# A minibinder for a HicB-like antitoxin domain

The target is an alphaproteobacterial protein containing a HicB-like antitoxin domain, and the sequence shown may be just one domain of it. Its binding site spans several strands, the neighboring loops and one face of a helix.

Target sequence: MAIAYYPAIIERAPDGYGVFFPDVPGCTSHGSTLQQAARNAEVALNGHIKLSVEYGDEIPAPSDLDAVARDPDVDEAARILVRADLPGKQRRINVTMDESLLAEIEKVSANRSGFLAEGARMLLAARG

Starting binder, 78 residues: EDIPGYYIVTTDTKSKLKEIEYKKNSVLIRFEDGSTLPVRKKQLVPLRKKYPESLTFNDDGSAVYPNGTLAISIKKEQ

Modelled complex:
Amino acid sequence: MAIAYYPAIIERAPDGYGVFFPDVPGCTSHGSTLQQAARNAEVALNGHIKLSVEYGDEIPAPSDLDAVARDPDVDEAARILVRADLPGKQRRINVTMDESLLAEIEKVSANRSGFLAEGARMLLAARG
Amino acid sequence: EDIPGYYIVTTDTKSKLKEIEYKKNSVLIRFEDGSTLPVRKKQLVPLRKKYPESLTFNDDGSAVYPNGTLAISIKKEQ
């Protein structure tokens, strides 16, 4: 996994704060406080990136925070950098696996390599 | 391939979708817990057949991806 930081704009909304990512169209979040909006933004960004990986979409490179233009239509409360776990440097490997297990994986995933990587991360977390 | 007339945004899972209010340059999404999510029209992404065609959208335009991410389909403004 590689780590990157994406600028996020936190804007004031009627009942809290909205969050959007200039570099990641379609990814949004919100929260009742600035701190909650920031925490939620991390969840939303990483969830969106996982979907992009799963569906084979390109992941836009992050802009520098100071390069993000201010939009006068946005009542900006804050701008922050949000950490994202990107697909790391990829290394092709060959593995041997039970054919019936592989078939089960293919029933639930269009991305075999991604499924295996997620499983490995879950197992590593459980042992930690 | 895009699905004509619709856009999509994703957000973290939260309260149930209550309504979508269309404004000149934005869409305001309201949730049952009283929270609101403003979405600028320039943030909108076309809804695609493949991504996320595995989703079944509720009548209110919402759906949840397997990873828990909330998807909200937004009709193109008339």

All structures and binding effects here come from computation rather than measurement. Each trial makes one substitution in the working design, the best binder so far, and is judged against it.

## The binder's strands

Binder Thr36, in strand 4, only grazes target Ala13, Pro14, Asp15, Tyr17 and His30. How does predicted binding shift, if at all, with Thr36→Val?

It shifts upward, and Val36 joins the working design. The valine rests against target Pro14 and Asp15. Binder Val39 and Arg40 gain contact with target Thr28 and Phe20, respectively, while binder Leu28 leaves target Pro14. Exchanging a hydroxyl for a methyl probably suits the nonpolar proline ring while keeping a branched shape that favors strands.

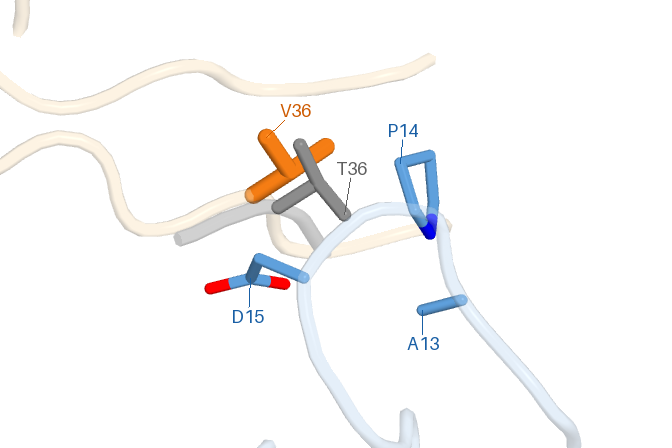
Thr36→Val beside target Ala13, Pro14 and Asp15, with the old side chain in gray, the new one in orange and target residues in blue. Each close-up shows one of several predicted models, with close polar atoms joined by dashes; only those that persist from model to model count as bonds in the text.

Binder Val9, in strand 1, lies against target Gly26. Would the Val9→Leu variant be expected to lose grip on the target?

Yes, its predicted grip loosens, so Val9 stays. Leucine still touches target Gly26, so the contacts do not explain the loss. Valine's greater preference for strands may matter.

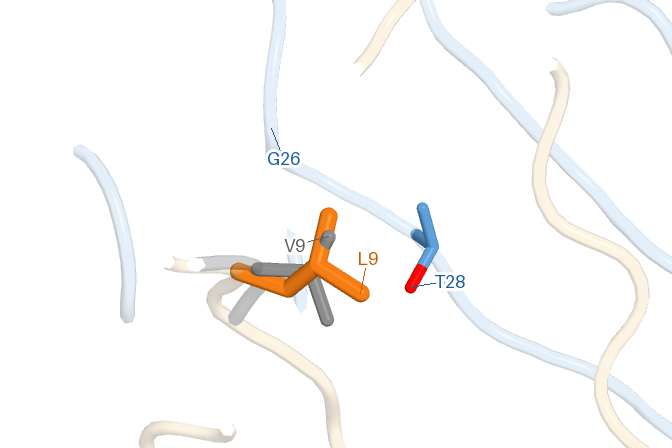
Val9→Leu with target Gly26 and Thr28.

Binder Ser35, in strand 4, hydrogen-bonds to target His30. Is Ser35→Glu predicted to outperform the working design?

No, it underperforms, and Ser35 is kept. Glutamate loses the hydrogen bond and only brushes the histidine. The short serine seems better able to place a polar group at the necessary distance.

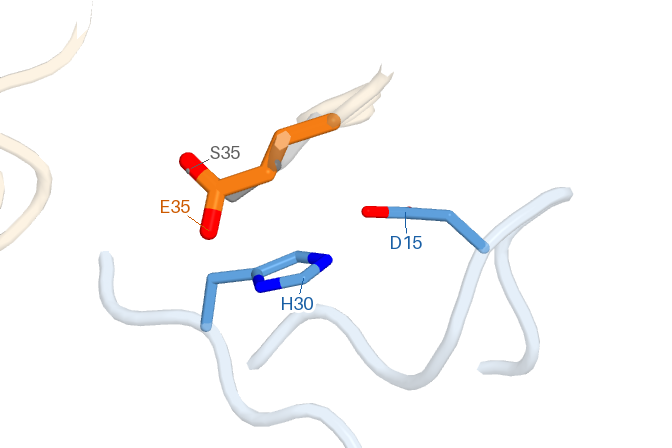
Ser35→Glu with target Asp15 and His30.

Binder Thr69, in strand 6, touches Leu51 on the target's helix. Does computed binding shift with Thr69→Leu?

It rises, and Leu69 is carried forward. Leucine covers target Gly47 as well as Leu51. The gain comes even though binder Thr10 loses side-chain hydrogen bonds to target Gly26 and His48, and binder Asp12 leaves target Val43. A larger nonpolar group plausibly fills the space that glycine leaves open on the helix.

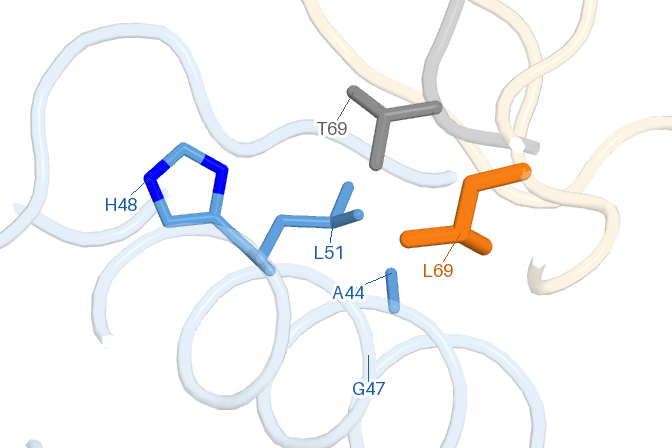
Thr69→Leu with target Ala44, Gly47, His48 and Leu51.

Binder Phe31, in strand 3, has only a glancing contact with target His30. Would Phe31→Leu loosen the modelled grip?

Yes, it loosens, and Phe31 remains. Leucine's contact with the histidine is just as marginal. Binder Thr10 loses a hydrogen bond to target Thr28, and binder Val39 parts from that same residue, while binder Thr10 and Thr11 settle against target His48 and Thr28, respectively. The aromatic ring may help indirectly, by positioning nearby strands.

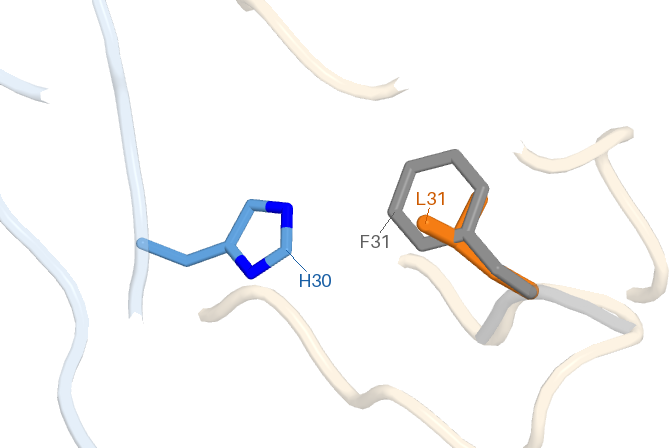
Phe31→Leu with target His30.

## Around the target's helix and Glu11

Binder Asp12, in a loop, hydrogen-bonds to target Ser29 and touches target Asn40 and Ala44. Is Asp12→His expected to bind better than the working design?

No, it is predicted to bind less well, so Asp12 stays. Histidine keeps both helix contacts but lacks the bond to target Ser29. That hydroxyl is probably better served by a compact carboxylate than by a ring.

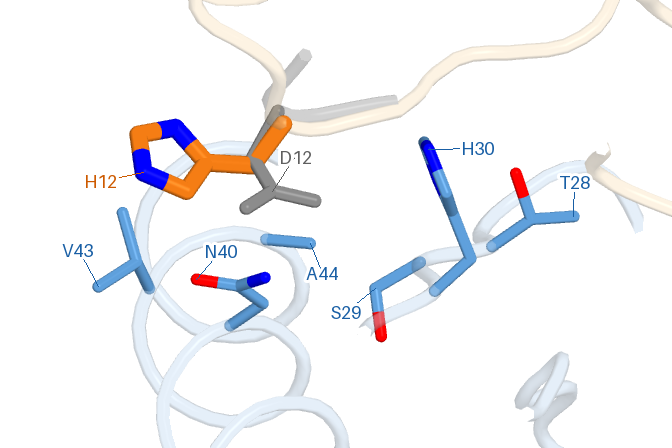
Asp12→His with target Ser29, Asn40, Ala44 and their neighbors.

Binder Pro38, in strand 4, nestles against target Glu11, Ala13 and Gly18. Which way, if either, does predicted binding move with Pro38→Tyr?

It falls sharply, and Pro38 is retained. Tyrosine touches target Glu11, Ala13 and Pro14, but not Gly18. Binder Val36 loses its contact with target Pro14 and its backbone hydrogen bond to target Asp15. Binder Arg40 leaves target Phe20, while binder Leu28 regains target Pro14. The bulky ring likely fits this spot poorly and unsettles its neighbors.

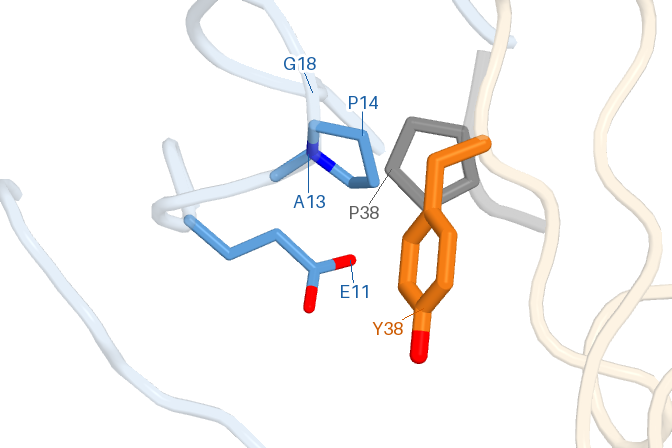
Pro38→Tyr with target Glu11, Ala13, Pro14 and Gly18.

Binder Asn67, in a loop, hydrogen-bonds to the backbone of target Gly47 and leans on target Leu51. Would Asn67→Pro be expected to lose grip?

Yes, the predicted grip loosens greatly, and Asn67 stays. Proline makes no lasting target contact. Binder Thr10 and Tyr65 gain hydrogen bonds, but binder Val36, Arg40 and Tyr65 lose interactions with target Asp15, Phe20 and Tyr55, respectively. Proline's inability to donate a hydrogen bond is a likely cause, and it may also distort the loop.

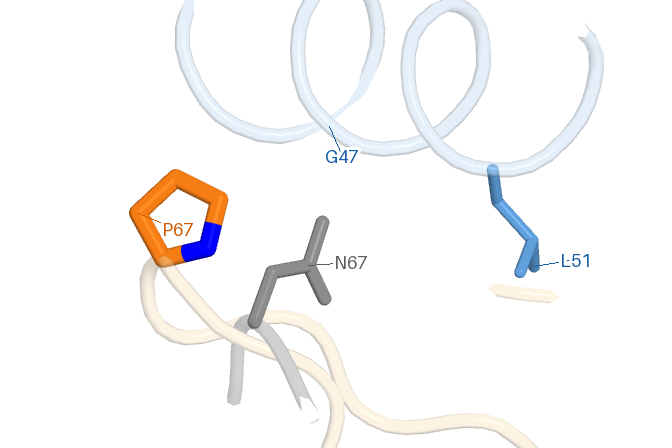
Asn67→Pro with target Gly47 and Leu51.

Binder Asn67 thus still engages target Gly47 and Leu51. Is Asn67→Met predicted to outperform the working design?

No, it underperforms by a wide margin and is dropped. Methionine lies against target Gly47 and Lys50 without the hydrogen bond. Backbone bonds to target Gly26 and Thr28 also pass from binder Thr10 to Val9, suggesting that the strand pairing slips. Both replacements at position 67 remove the amide, which points to its bond as something nonpolar contact cannot readily replace.

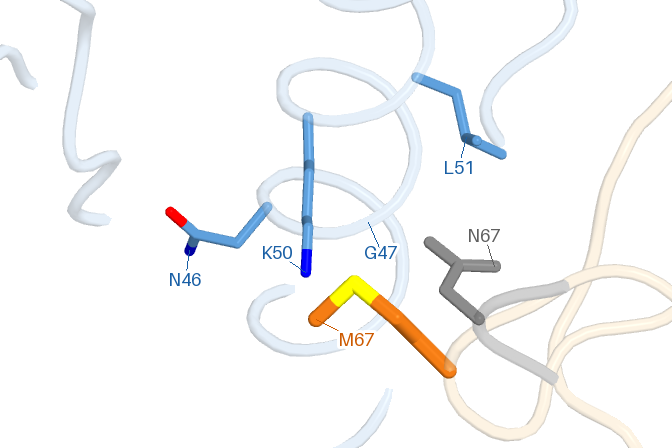
Asn67→Met with target Asn46, Gly47, Lys50 and Leu51.

## From the binder's helix back to strand 4

Binder Pro52, in helix 1, has no persistent contact with the target. How does computed binding shift, if at all, with Pro52→Ile?

It shifts upward, and Ile52 enters the working design. Isoleucine has no persistent target contact either, so the contacts offer no explanation. Removing a proline may steady the binder's helix.

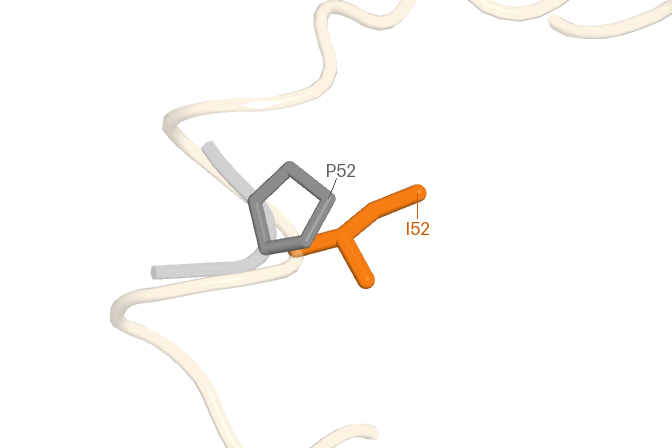
Pro52→Ile, with no target residue close enough to be drawn.

Binder Gln43, in a loop, touches target Phe20, hydrogen-bonds to the backbone of target Phe21, and pairs its own backbone with target Gly26. Would Gln43→Ile weaken the predicted grip?

Yes, it weakens, so Gln43 is kept. Isoleucine preserves the backbone pairing and the contact with target Phe20, but its side chain cannot bond to target Phe21. That missing polar link is the likely cost.

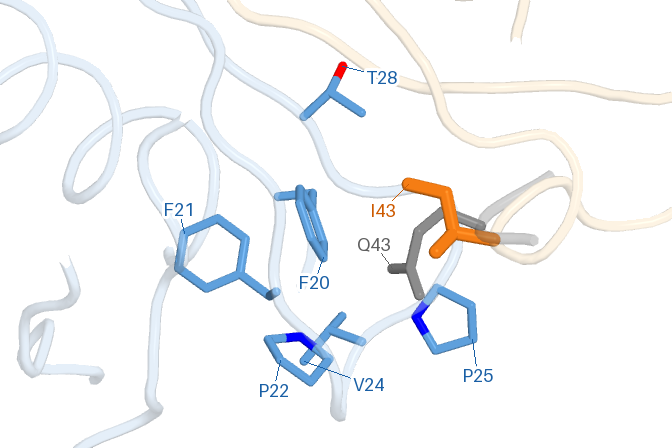
Gln43→Ile with target Phe20, Phe21, Pro25 and their neighbors.

Binder Lys42, in the same loop, forms a salt bridge with target Asp71. Is Lys42→Gln expected to outperform the working design?

No, predicted performance is about on par, and Lys42 stays. Glutamine only skims target Asp71, while binder Gln43 gains contact with target Pro25. The salt bridge may be worth little, as is common for charge pairs exposed to water, or the new contact may offset its loss.

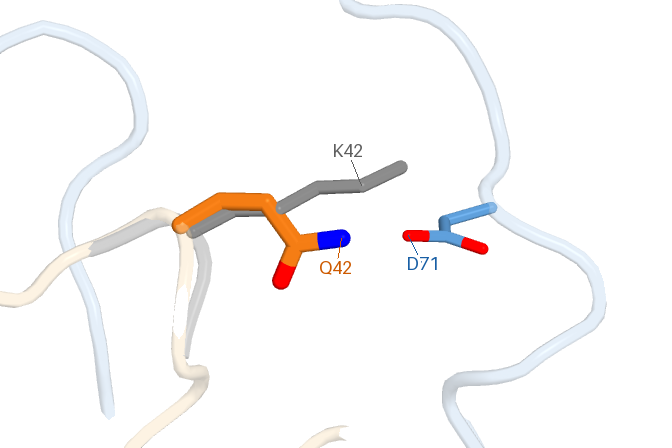
Lys42→Gln with target Asp71.

Binder Leu37, in strand 4, lies across target Thr28, Ser29 and His30. What happens to predicted binding with Leu37→Gln?

It declines, and Leu37 remains. Glutamine touches the same residues and adds hydrogen bonds to target Thr28 and the backbone of target Ser29. Binder Val36 gains a backbone bond to target His30, while binder Gln43 loses its bond to target Phe21. The new bonds may not repay the cost of stripping water from an amide and giving up leucine's nonpolar surface.

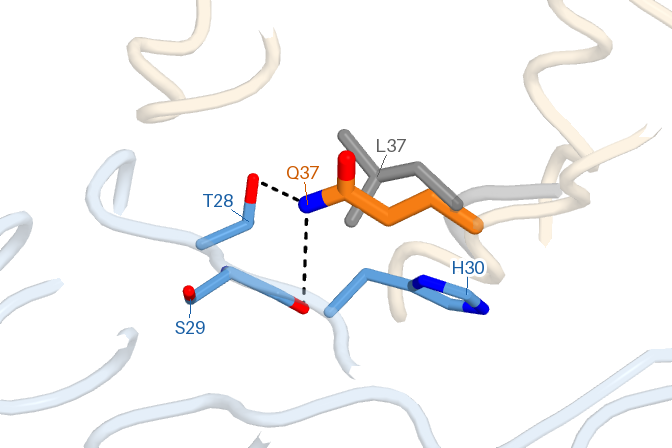
Leu37→Gln with target Thr28, Ser29 and His30.

Binder Pro38 still sits against target Glu11, Ala13 and Gly18. Would Pro38→Gly loosen the modelled grip?

Yes, it loosens greatly, and Pro38 stays. Glycine scarcely reaches target Glu11, and binder Val9, Val36 and Gln43 lose interactions with target Gly26, Pro14 and Phe21, respectively. Since both tyrosine and glycine fare much worse, the position appears to favor proline's compact, rigid shape.

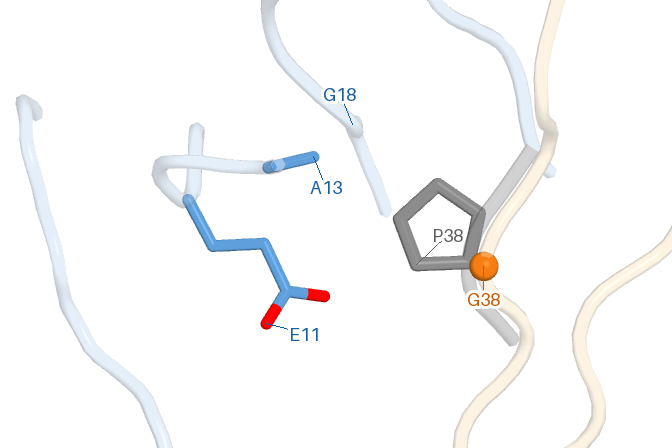
Pro38→Gly with target Glu11, Ala13 and Gly18.

Binder Arg40, in strand 4, forms a salt bridge with target Glu11, touches target Phe20 and Val74, and hydrogen-bonds to the backbone of target Asp73. Is Arg40→Ala predicted to bind better than the working design?

No, its predicted binding is weaker, so Arg40 is retained. Alanine holds none of these contacts, and binder Leu37, Val39 and Gln43 also lose interactions, although binder Phe31 meets target His30. Arginine probably suits this spot by combining a long nonpolar stem with a charged, hydrogen-bonding tip.

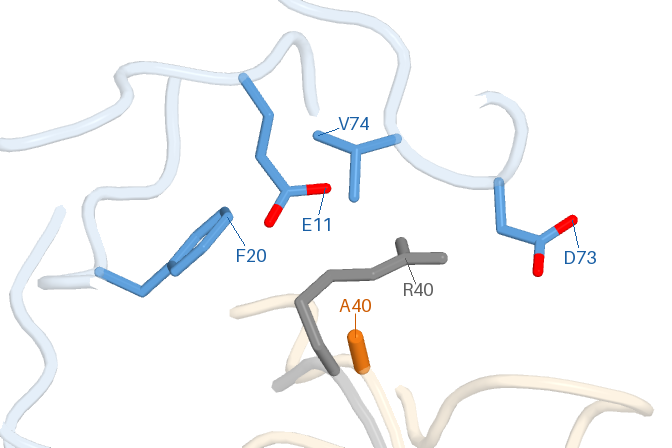
Arg40→Ala with target Glu11, Phe20, Asp73 and Val74.

## The patch around target Leu51

Binder Tyr65, in strand 5, rests on target Leu51 and Tyr55. Does computed binding shift with Tyr65→Gln?

It shifts downward, and Tyr65 stays. Glutamine keeps only the contact with target Leu51. Binder Ser54 also stops resting against target Tyr55, and binder Leu69 leaves target Leu51. The broad aromatic ring likely holds this nonpolar cluster together better than a flexible amide can.

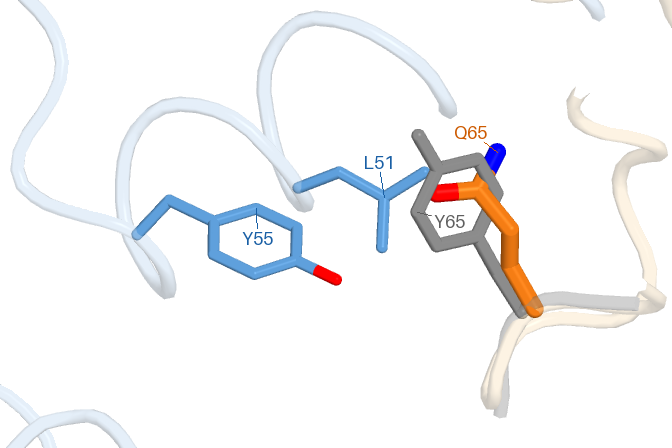
Tyr65→Gln with target Leu51 and Tyr55.

Binder Leu69 covers target Gly47 and Leu51. Would Leu69→Asn be expected to lose grip?

Yes, the predicted loss is large, and Leu69 is kept. Asparagine only grazes target Ala44, Gly47 and His48, and a new contact between binder Thr13 and target His30 does not compensate. Leucine's advantage over both threonine and the similarly shaped asparagine suggests that nonpolar character matters here.

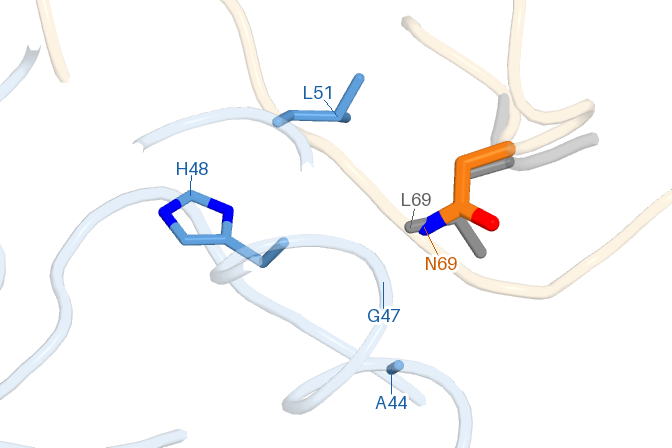
Leu69→Asn with target Ala44, Gly47, His48 and Leu51.

## The whole interface

The best design overall carries Thr36→Val + Pro52→Ile + Thr69→Leu. It is predicted to bind far better than the starting binder, and its interface is modelled with confidence.

Final sequence: EDIPGYYIVTTDTKSKLKEIEYKKNSVLIRFEDGSVLPVRKKQLVPLRKKYIESLTFNDDGSAVYPNGLLAISIKKEQ

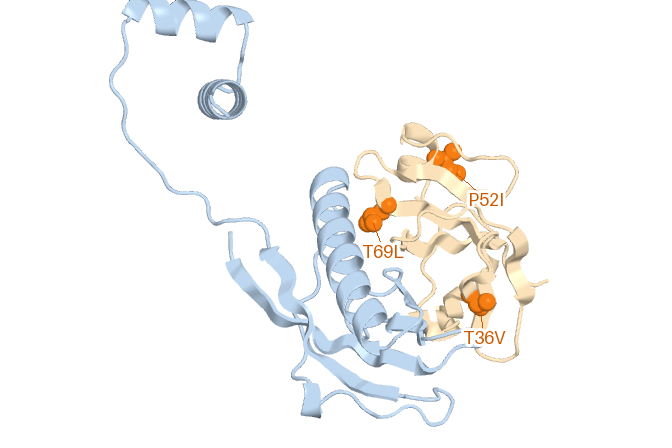
The final complex, with the target in pale blue, the binder in pale orange and the side chains that differ from the start as orange spheres.

The predictions favor a binder that pairs its backbone with target Gly26 and Thr28, as binder Thr10 does, with valine rather than leucine at position 9. Along binder strand 4, they favor a short hydrogen-bonding serine at 35, nonpolar valine and leucine at 36 and 37, proline at 38, and an arginine at 40 that reaches target Glu11. Against the target's helix, they favor an aromatic ring at binder position 65, an asparagine at 67 that bonds to the target's backbone, and a nonpolar leucine at 69.

In supporting roles, the predictions favor keeping binder Asp12 and Gln43 with their hydrogen bonds, phenylalanine at 31, and isoleucine over proline at 52. The charge at binder position 42 appears dispensable. The substitutions they most disfavor put a bulky ring or glycine at 38, remove the amide at 67, or place an amide at 69.